The target was the energy transducer TonB from Pseudomonas: MFRFFLTVTFAFVFLGATAGCSSTADQEKKLIVGLTEHLTKFKIYPVASQLAGIEGTNKLRFTIDGDGNVVSYELVQSSGSADLDAATLELFRRAQPLPKPPAGLMKDGPITITAPLIYSLDGNI

The starting design was a 68-residue minibinder: QPSEYYLLLPSSEEAMELFFEALDYTEGTSRMLAELIEKYNAKNAESLKKLVEIAKKQKEERDKERNQ

Modelled complex:
Amino acid sequence: MFRFFLTVTFAFVFLGATAGCSSTADQEKKLIVGLTEHLTKFKIYPVASQLAGIEGTNKLRFTIDGDGNVVSYELVQSSGSADLDAATLELFRRAQPLPKPPAGLMKDGPITITAPLIYSLDGNI
Amino acid sequence: QPSEYYLLLPSSEEAMELFFEALDYTEGTSRMLAELIEKYNAKNAESLKKLVEIAKKQKEERDKERNQ
Repeated sequence: MFRFFLTVTFAFVFLGATAGCSSTADQEKKLIVGLTEHLTKFKIYPVASQLAGIEGTNKLRFTIDGDGNVVSYELVQSSGSADLDAATLELFRRAQPLPKPPAGLMKDGPITITAPLIYSLDGNI
Repeated sequence: QPSEYYLLLPSSEEAMELFFEALDYTEGTSRMLAELIEKYNAKNAESLKKLVEIAKKQKEERDKERNQ
């Protein structure tokens, strides 16, 4: 009697845990949404660059572990402006610690993210 | 499972919501979305609106192929 109750409860909890709405696509969305929302809070367009009409796009590539620790990072594409490139690196420094990635994406070890940063004066990016 | 992912850091809330909507139409595949962003030079809310429509159309085409 006690054994039957525990078995049923355990199976029900297991089913509940695997009410398994988290496909790989859902977990990737959670990763991208979580990182985008977090990093965007730290984005600053340098005022001197804005006033000088300086625009550009750089790309930051970074690798994180299952705790959100940054294993490595690199600016893999320059904007053509040292000030905009420095702004991206300072954004990344201020934004740490990063949110933990969904556990299901971490099965094969650390993951790499590439993030283009667009500095544009059209006002809509 | 991919080990490399892609995101966009928009400056406005409108652009961020459009990016997330486009991500939904790429079925959560950030590499597919990054390829569309590059191909169509999506840089602002206006070009992201156009990108969302492209991604939606491509999803509808994939859905038709699955249902044949």

The site on TonB combined a helical face, running from about Glu28 to Thr40, with a neighbouring strand from Ile111 to Ile118 and the loop ending at Ile125. The binder's N-terminal strand paired with this target strand, and its first helix lay against the target helix. All structures and outcomes described here were computed predictions and remain unverified by experiment. Each design was made from the best sequence available at that point, termed the parent sequence.

When binder Leu7 was changed to Tyr, much looser binding was predicted. Leu7, on the binder strand, had rested between target Ile32 and Leu35 on the helix and target Ile113 and Ala115 on the strand. The variant could not be placed reliably on the target. This nonpolar groove probably lacked room for a larger ring bearing a hydroxyl group, and Leu7 was kept.

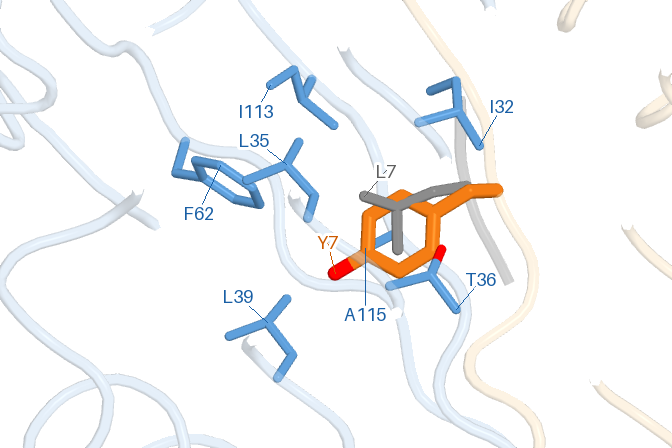
Leu7 to Tyr near target Ile32, Leu35, Ile113 and Ala115, with the old side chain in gray, the new one in orange and target residues in blue. These views use one predicted model apiece and draw its polar contacts as dashes; the text goes by what most predictions agree on, which may be fewer bonds.

Pro10 to Phe, when placed in the parent sequence, appeared unfavorable to predicted binding. This loop proline had only grazed target Thr36, Thr40, Lys43 and Ile125, and the phenylalanine made similarly marginal contact with Thr40 and Ile125. The replacement may have sacrificed the backbone restraint of proline without burying useful surface in return.

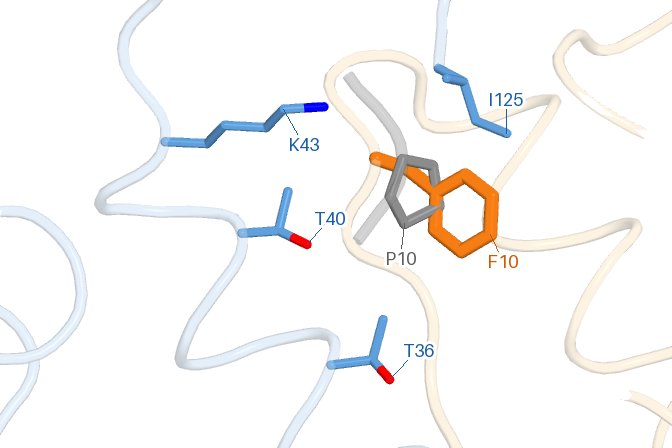
Pro10 to Phe, with target Thr36, Thr40, Lys43 and Ile125.

The design combining binder Ser11 to Ile and binder Lys43 to Phe, set against the parent sequence, was predicted to be a weaker binder. Ser11 had hydrogen bonded to the backbone of target Ile125, whereas Ile11 leaned on target Lys43. Binder Phe43 gained contact with target Ile118, and binder Ser12 with target Ile125. The new packing may not have compensated for the lost hydrogen bonds, although the two loop replacements could not be judged separately.

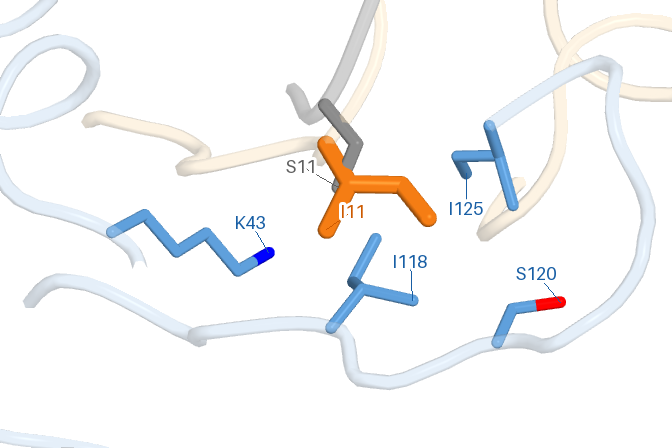
Ser11 to Ile, with target Lys43, Ile118, Ser120 and Ile125.

Tyr5 to Asn pushed computed binding sharply downward. The tyrosine, on the binder strand, had nestled among target Glu28, Leu31, Leu105 and Ile111. Asn5 preserved the backbone hydrogen bonds to target Thr112 and Thr114 but none of that packing, suggesting that strand pairing needed the support of a large side chain here.

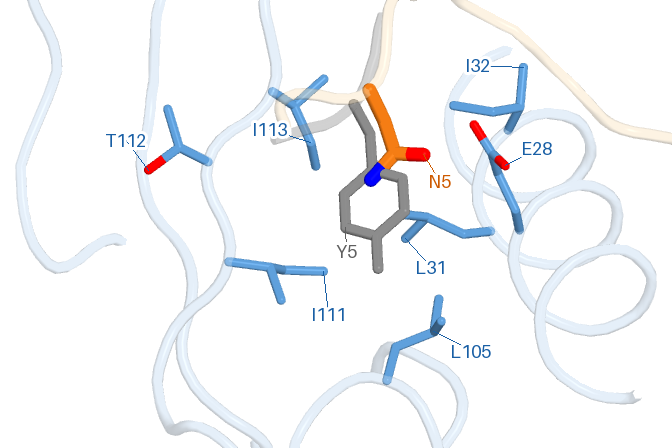
Tyr5 to Asn, with target Glu28, Leu31, Leu105 and Ile111.

Introducing Leu23 to Glu gave far looser modelled binding. Leu23, on the binder's first helix, had covered target Ile32 and lain against target Lys29. No dependable bound arrangement emerged for the variant. Although a glutamate could in principle pair with the lysine, the cost of burying its charge beside the isoleucine probably dominated.

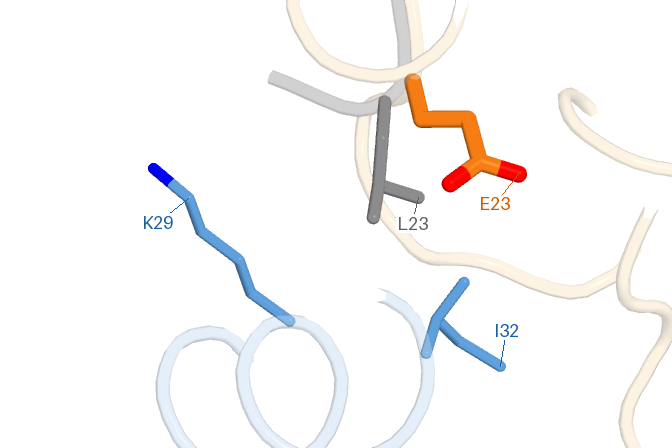
Leu23 to Glu, with target Lys29 and Ile32.

Glu27 to Asp seemed inconsequential for predicted binding, and the parent sequence was retained. In this binder loop, both acids only skimmed target Ala25. Shortening the side chain while preserving its charge presumably disturbed little at the rim of the site.

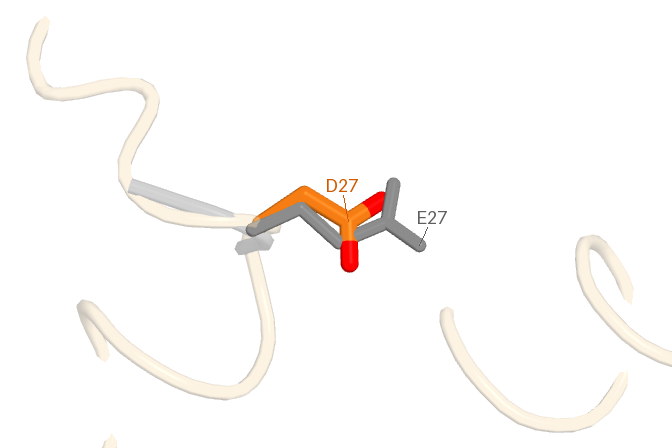
Glu27 to Asp, with no target residue near enough to be drawn.

The design carrying Glu4 to Arg and Leu7 to Arg was expected to be a much weaker binder than the parent sequence. Binder Glu4 had formed a salt bridge with target Arg61 and a hydrogen bond with target Thr114, while Leu7 had occupied the nonpolar groove. The variant's position on the target was uncertain. Repulsion from Arg61 and burial of a charge in the groove were both plausible causes, and neither was isolated.

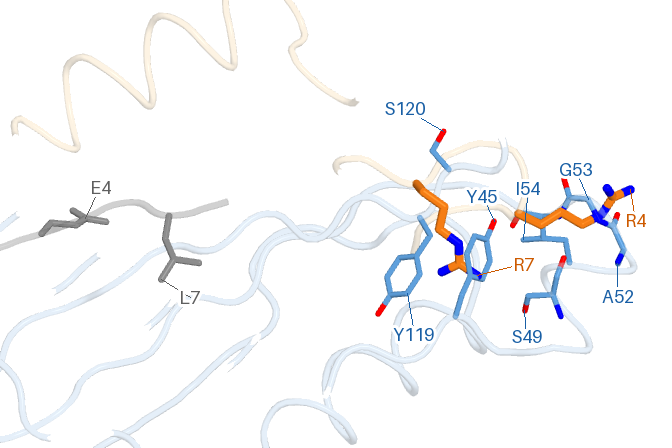
Glu4 to Arg and Leu7 to Arg, overlaid on the pose of the parent sequence, with target Tyr45, Ser49, Ile54 and Tyr119 among the residues drawn.

Tyr5 to Arg moved predicted binding downward. Binder Arg5 stayed against target Glu28 and formed a salt bridge with it, but gave up target Leu31, Leu105 and Ile111, along with the backbone bond to target Thr112. The penalty was milder than with asparagine, consistent with a long, charged side chain making up for part of what the aromatic ring had supplied.

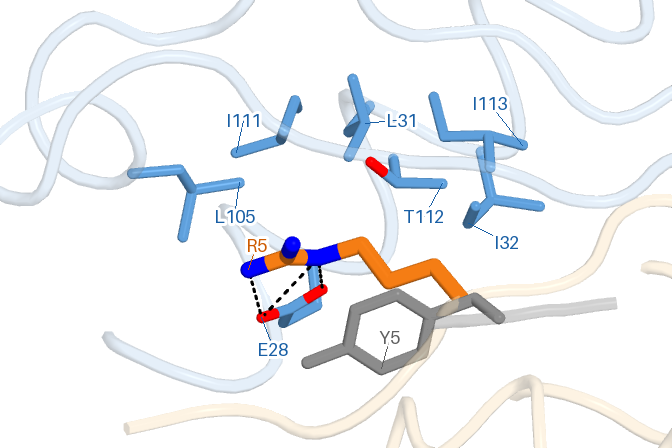
Tyr5 to Arg, with target Glu28, Leu31, Leu105 and Ile111.

When Leu8 to Phe and Phe19 to Gln were introduced together, tighter binding was predicted. Just beyond the binder strand, residue 8 shifted its contact from target Ile118 to target Pro116, and binder Leu9 gained a backbone hydrogen bond with Ile118 and contact with target Leu91. On the first helix, Phe19 had touched target Ile32, whereas Gln19 found no lasting partner. Aromatic packing against proline and extended backbone pairing may have outweighed that loss and others at target Asn124 and Ile125, but neither replacement was tested alone. Both were carried forward in the new parent sequence.

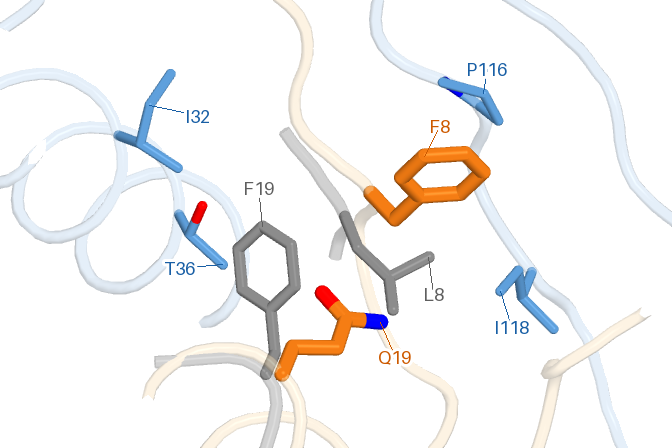
Leu8 to Phe and Phe19 to Gln, with target Ile32, Thr36, Pro116 and Ile118.

Phe20 to Ala together with Ser30 to Asp appeared strongly unfavorable to modelled binding. Binder Phe20 had spanned target Val33, Thr36 and Glu37, while Ser30, on the binder's second helix, had hydrogen bonded to target Glu28 and touched target Ile32. No reliable complex was obtained. Removing the ring, placing an acid beside Glu28, or both could have been responsible.

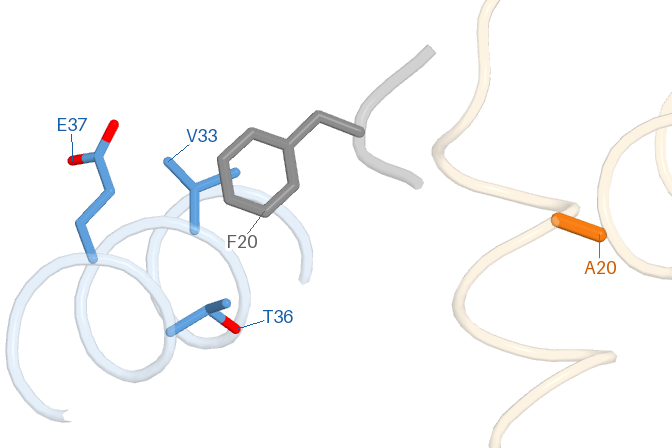
Phe20 to Ala, overlaid on the pose of the parent sequence, with target Val33, Thr36 and Glu37.

The Ser30 to Asn design, compared with the parent sequence, was computed to be a far weaker binder. Asn30 kept the backbone hydrogen bond to target Glu28 and the contact with target Ile32, but lost the side-chain hydrogen bond and the packing against Glu28. Polarity alone thus seemed insufficient at a position apparently suited to the short reach of a serine hydroxyl.

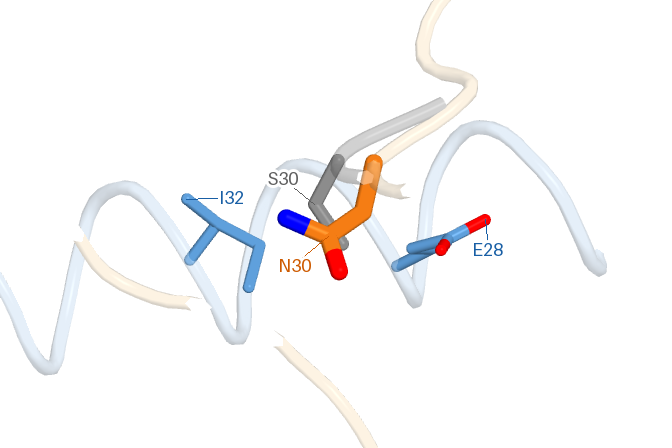
Ser30 to Asn, with target Glu28 and Ile32.

Phe20 to Asp drove predicted binding steeply downward. The aspartate formed a salt bridge with target Lys29 but left the surface at target Val33, Thr36 and Glu37 that the ring had covered. An ion pair, probably exposed to solvent, appeared to be a poor exchange for broad packing between the helices.

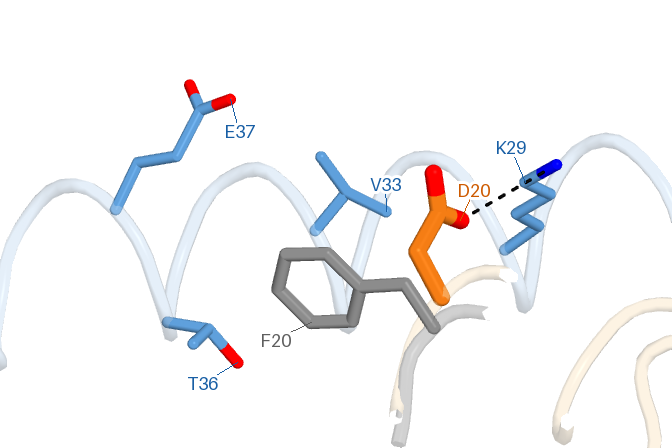
Phe20 to Asp, with target Lys29, Val33, Thr36 and Glu37.

With Ser3 to Asn and Ser30 to Glu introduced, much looser binding was expected. Binder Ser3 had bonded to target Thr112 through its backbone, which asparagine could in principle also do. Glu30 would have put a negative charge where the serine had bonded to target Glu28. The earlier Asn30 result made position 30 the likelier cause, but the variant had no well-defined placement and a role for position 3 was not excluded.

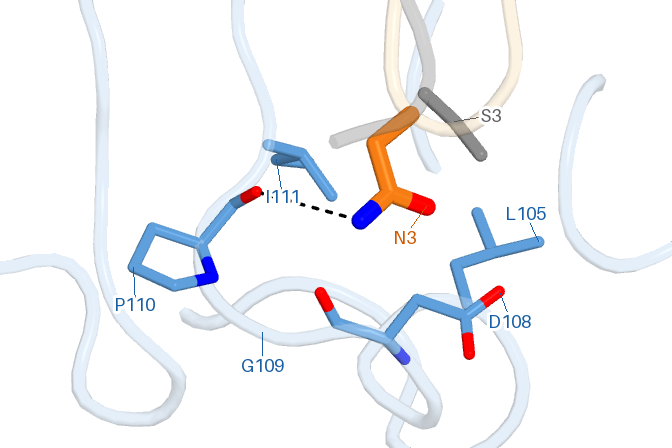
Ser3 to Asn, with target Leu105, Asp108, Pro110 and Ile111.

Ser11 to Tyr and Asp24 to Gln, placed jointly in the parent sequence, seemed detrimental to computed binding. Binder residue 11 exchanged contact with target Ser120 for contact with target Ile118. On the first helix, Gln24 scarcely reached target Lys29, with which Asp24 had formed a salt bridge. Loss of that charge pair was a reasonable explanation, as was added bulk in the loop.

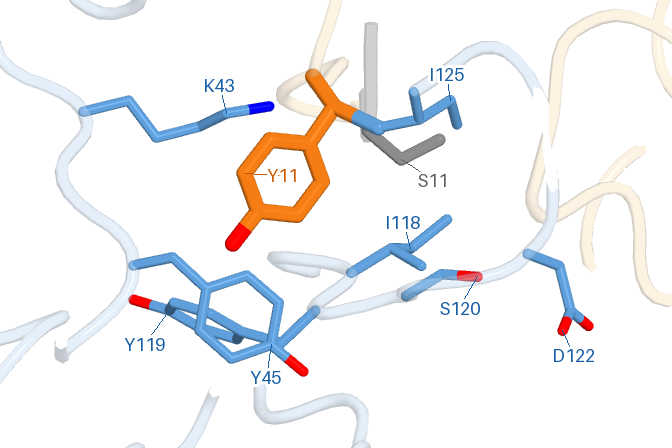
Ser11 to Tyr, with target Lys43, Ile118, Ser120 and Ile125.

The Phe8 to Trp design was modelled as a weaker binder than the parent sequence. Both rings lay against target Pro116, so the contacts did not explain the difference. The larger indole may simply have fitted less well.

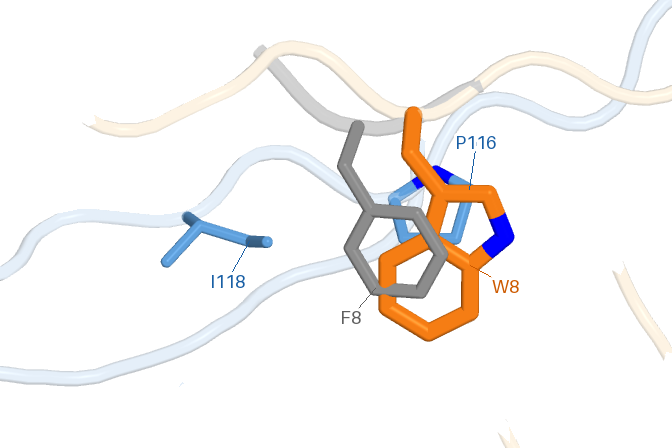
Phe8 to Trp, with target Pro116 and Ile118.

Glu38 to Asn left predicted binding essentially where it had been and was not adopted. Glu38, on the binder's second helix, had formed a salt bridge with target Lys59 in the starting design but only brushed it in the parent sequence. Asn38 made no persistent target contact, and there was apparently little to lose.

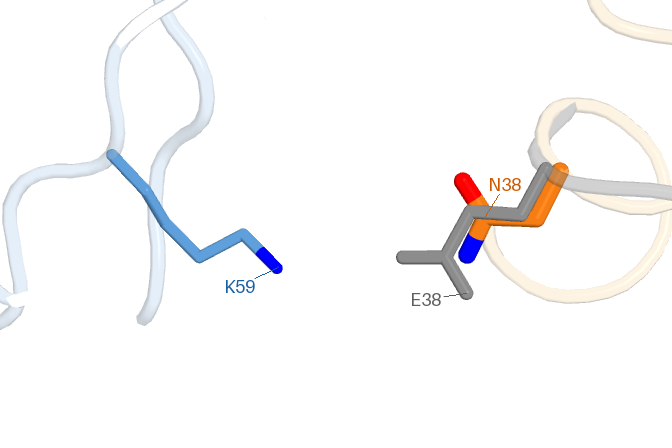
Glu38 to Asn, with target Lys59.

On introduction of Phe20 to Leu, far looser binding was computed. Binder Leu20 still reached target Val33 but no longer met target Thr36 or Glu37. Taken with the aspartate result, this suggested that the position required the breadth of the aromatic ring as well as its hydrophobicity.

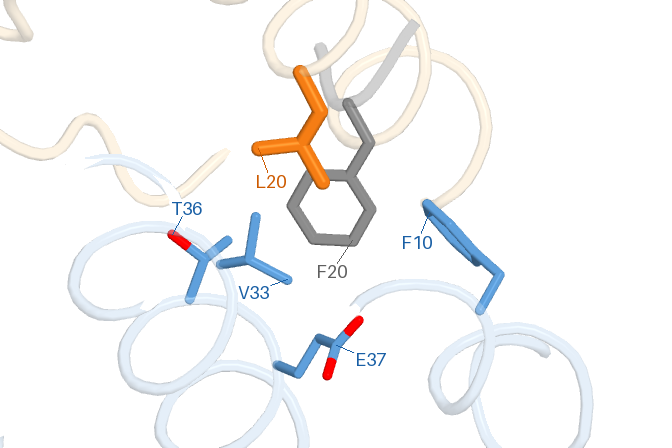
Phe20 to Leu, with target Val33, Thr36 and Glu37.

Gln19 to Tyr, when placed in the parent sequence, appeared favorable to predicted binding. Where the glutamine had lacked a stable partner, Tyr19 lay against target Ile32 and Thr36. Binder Leu7 and the backbone of binder Phe8 also engaged Thr36, and Phe8 reached target Ile118, although backbone bonds to target Thr112 and Pro116 and a contact with target Leu91 were lost. The ring probably filled a gap against the target helix, and this design became the parent sequence.

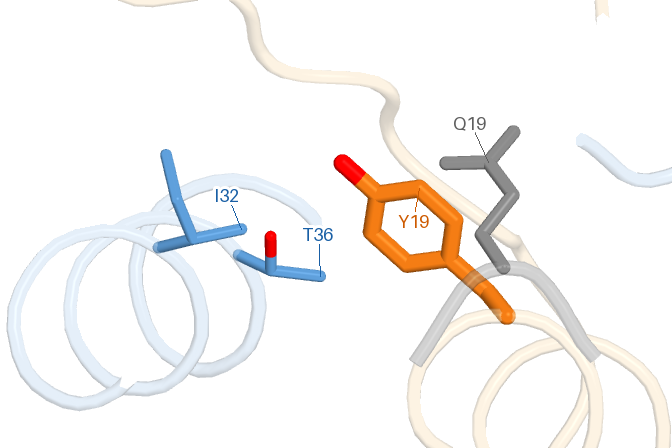
Gln19 to Tyr, with target Ile32 and Thr36.

The Ile37 to Val design, set against that parent sequence, was predicted to bind more weakly. Ile37, on the binder's second helix, had made only glancing contact with target Ile125, and Val37 made no consistent contact. Among shifts elsewhere, binder Phe8, Pro10 and Ser11 lost interactions with target Thr36, Ile125 and Asn124, respectively, while Pro10 and Ser11 found other partners. The missing methyl group may therefore have acted indirectly, by altering support for the binder loop. Ile37 was kept.

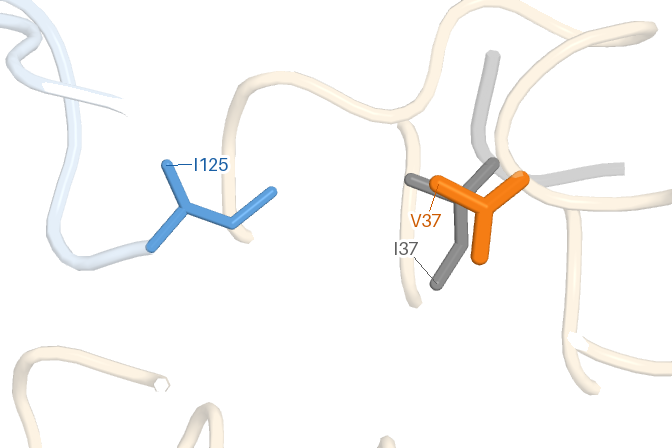
Ile37 to Val, with target Ile125.

The best design overall differed from the start by Leu8 to Phe and Phe19 to Tyr, the latter reached by way of glutamine, and was predicted to bind far better than the starting design. Its sequence was: QPSEYYLFLPSSEEAMELYFEALDYTEGTSRMLAELIEKYNAKNAESLKKLVEIAKKQKEERDKERNQ

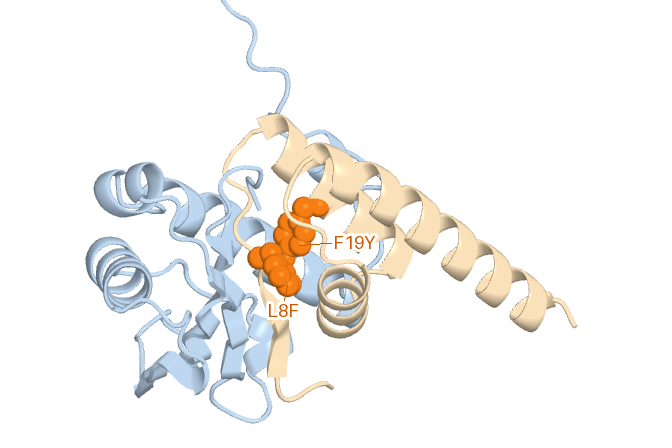
The whole final complex, with TonB in pale blue, the binder in pale orange, and binder Phe8 and Tyr19 as orange spheres.

Taken together, the predictions favored a binder strand paired with target Thr112 and Thr114, carrying an aromatic Tyr5 against target Leu31 and Ile111 and an aliphatic Leu7 in the groove between helix and strand. Phenylalanine was preferred to tryptophan at binder position 8, beside target Pro116. Along the target helix, they favored aromatic rings at binder positions 19 and 20, a nonpolar Leu23 against target Ile32, and the small hydroxyl of binder Ser30 at target Glu28. The best design also kept salt bridges from binder Glu4 and Asp24 to target Arg61 and Lys29, though neither was tested alone.

The predictions disfavored charges on nonpolar patches, loss of the ring at binder position 5 or 20, and larger side chains at 7 or 30. They also argued against replacing binder Pro10 with a bulky ring, trimming binder Ile37 and, less certainly, enlarging binder Ser11. Binder positions 27 and 38, at the edge of the site, tolerated the modest replacements tried.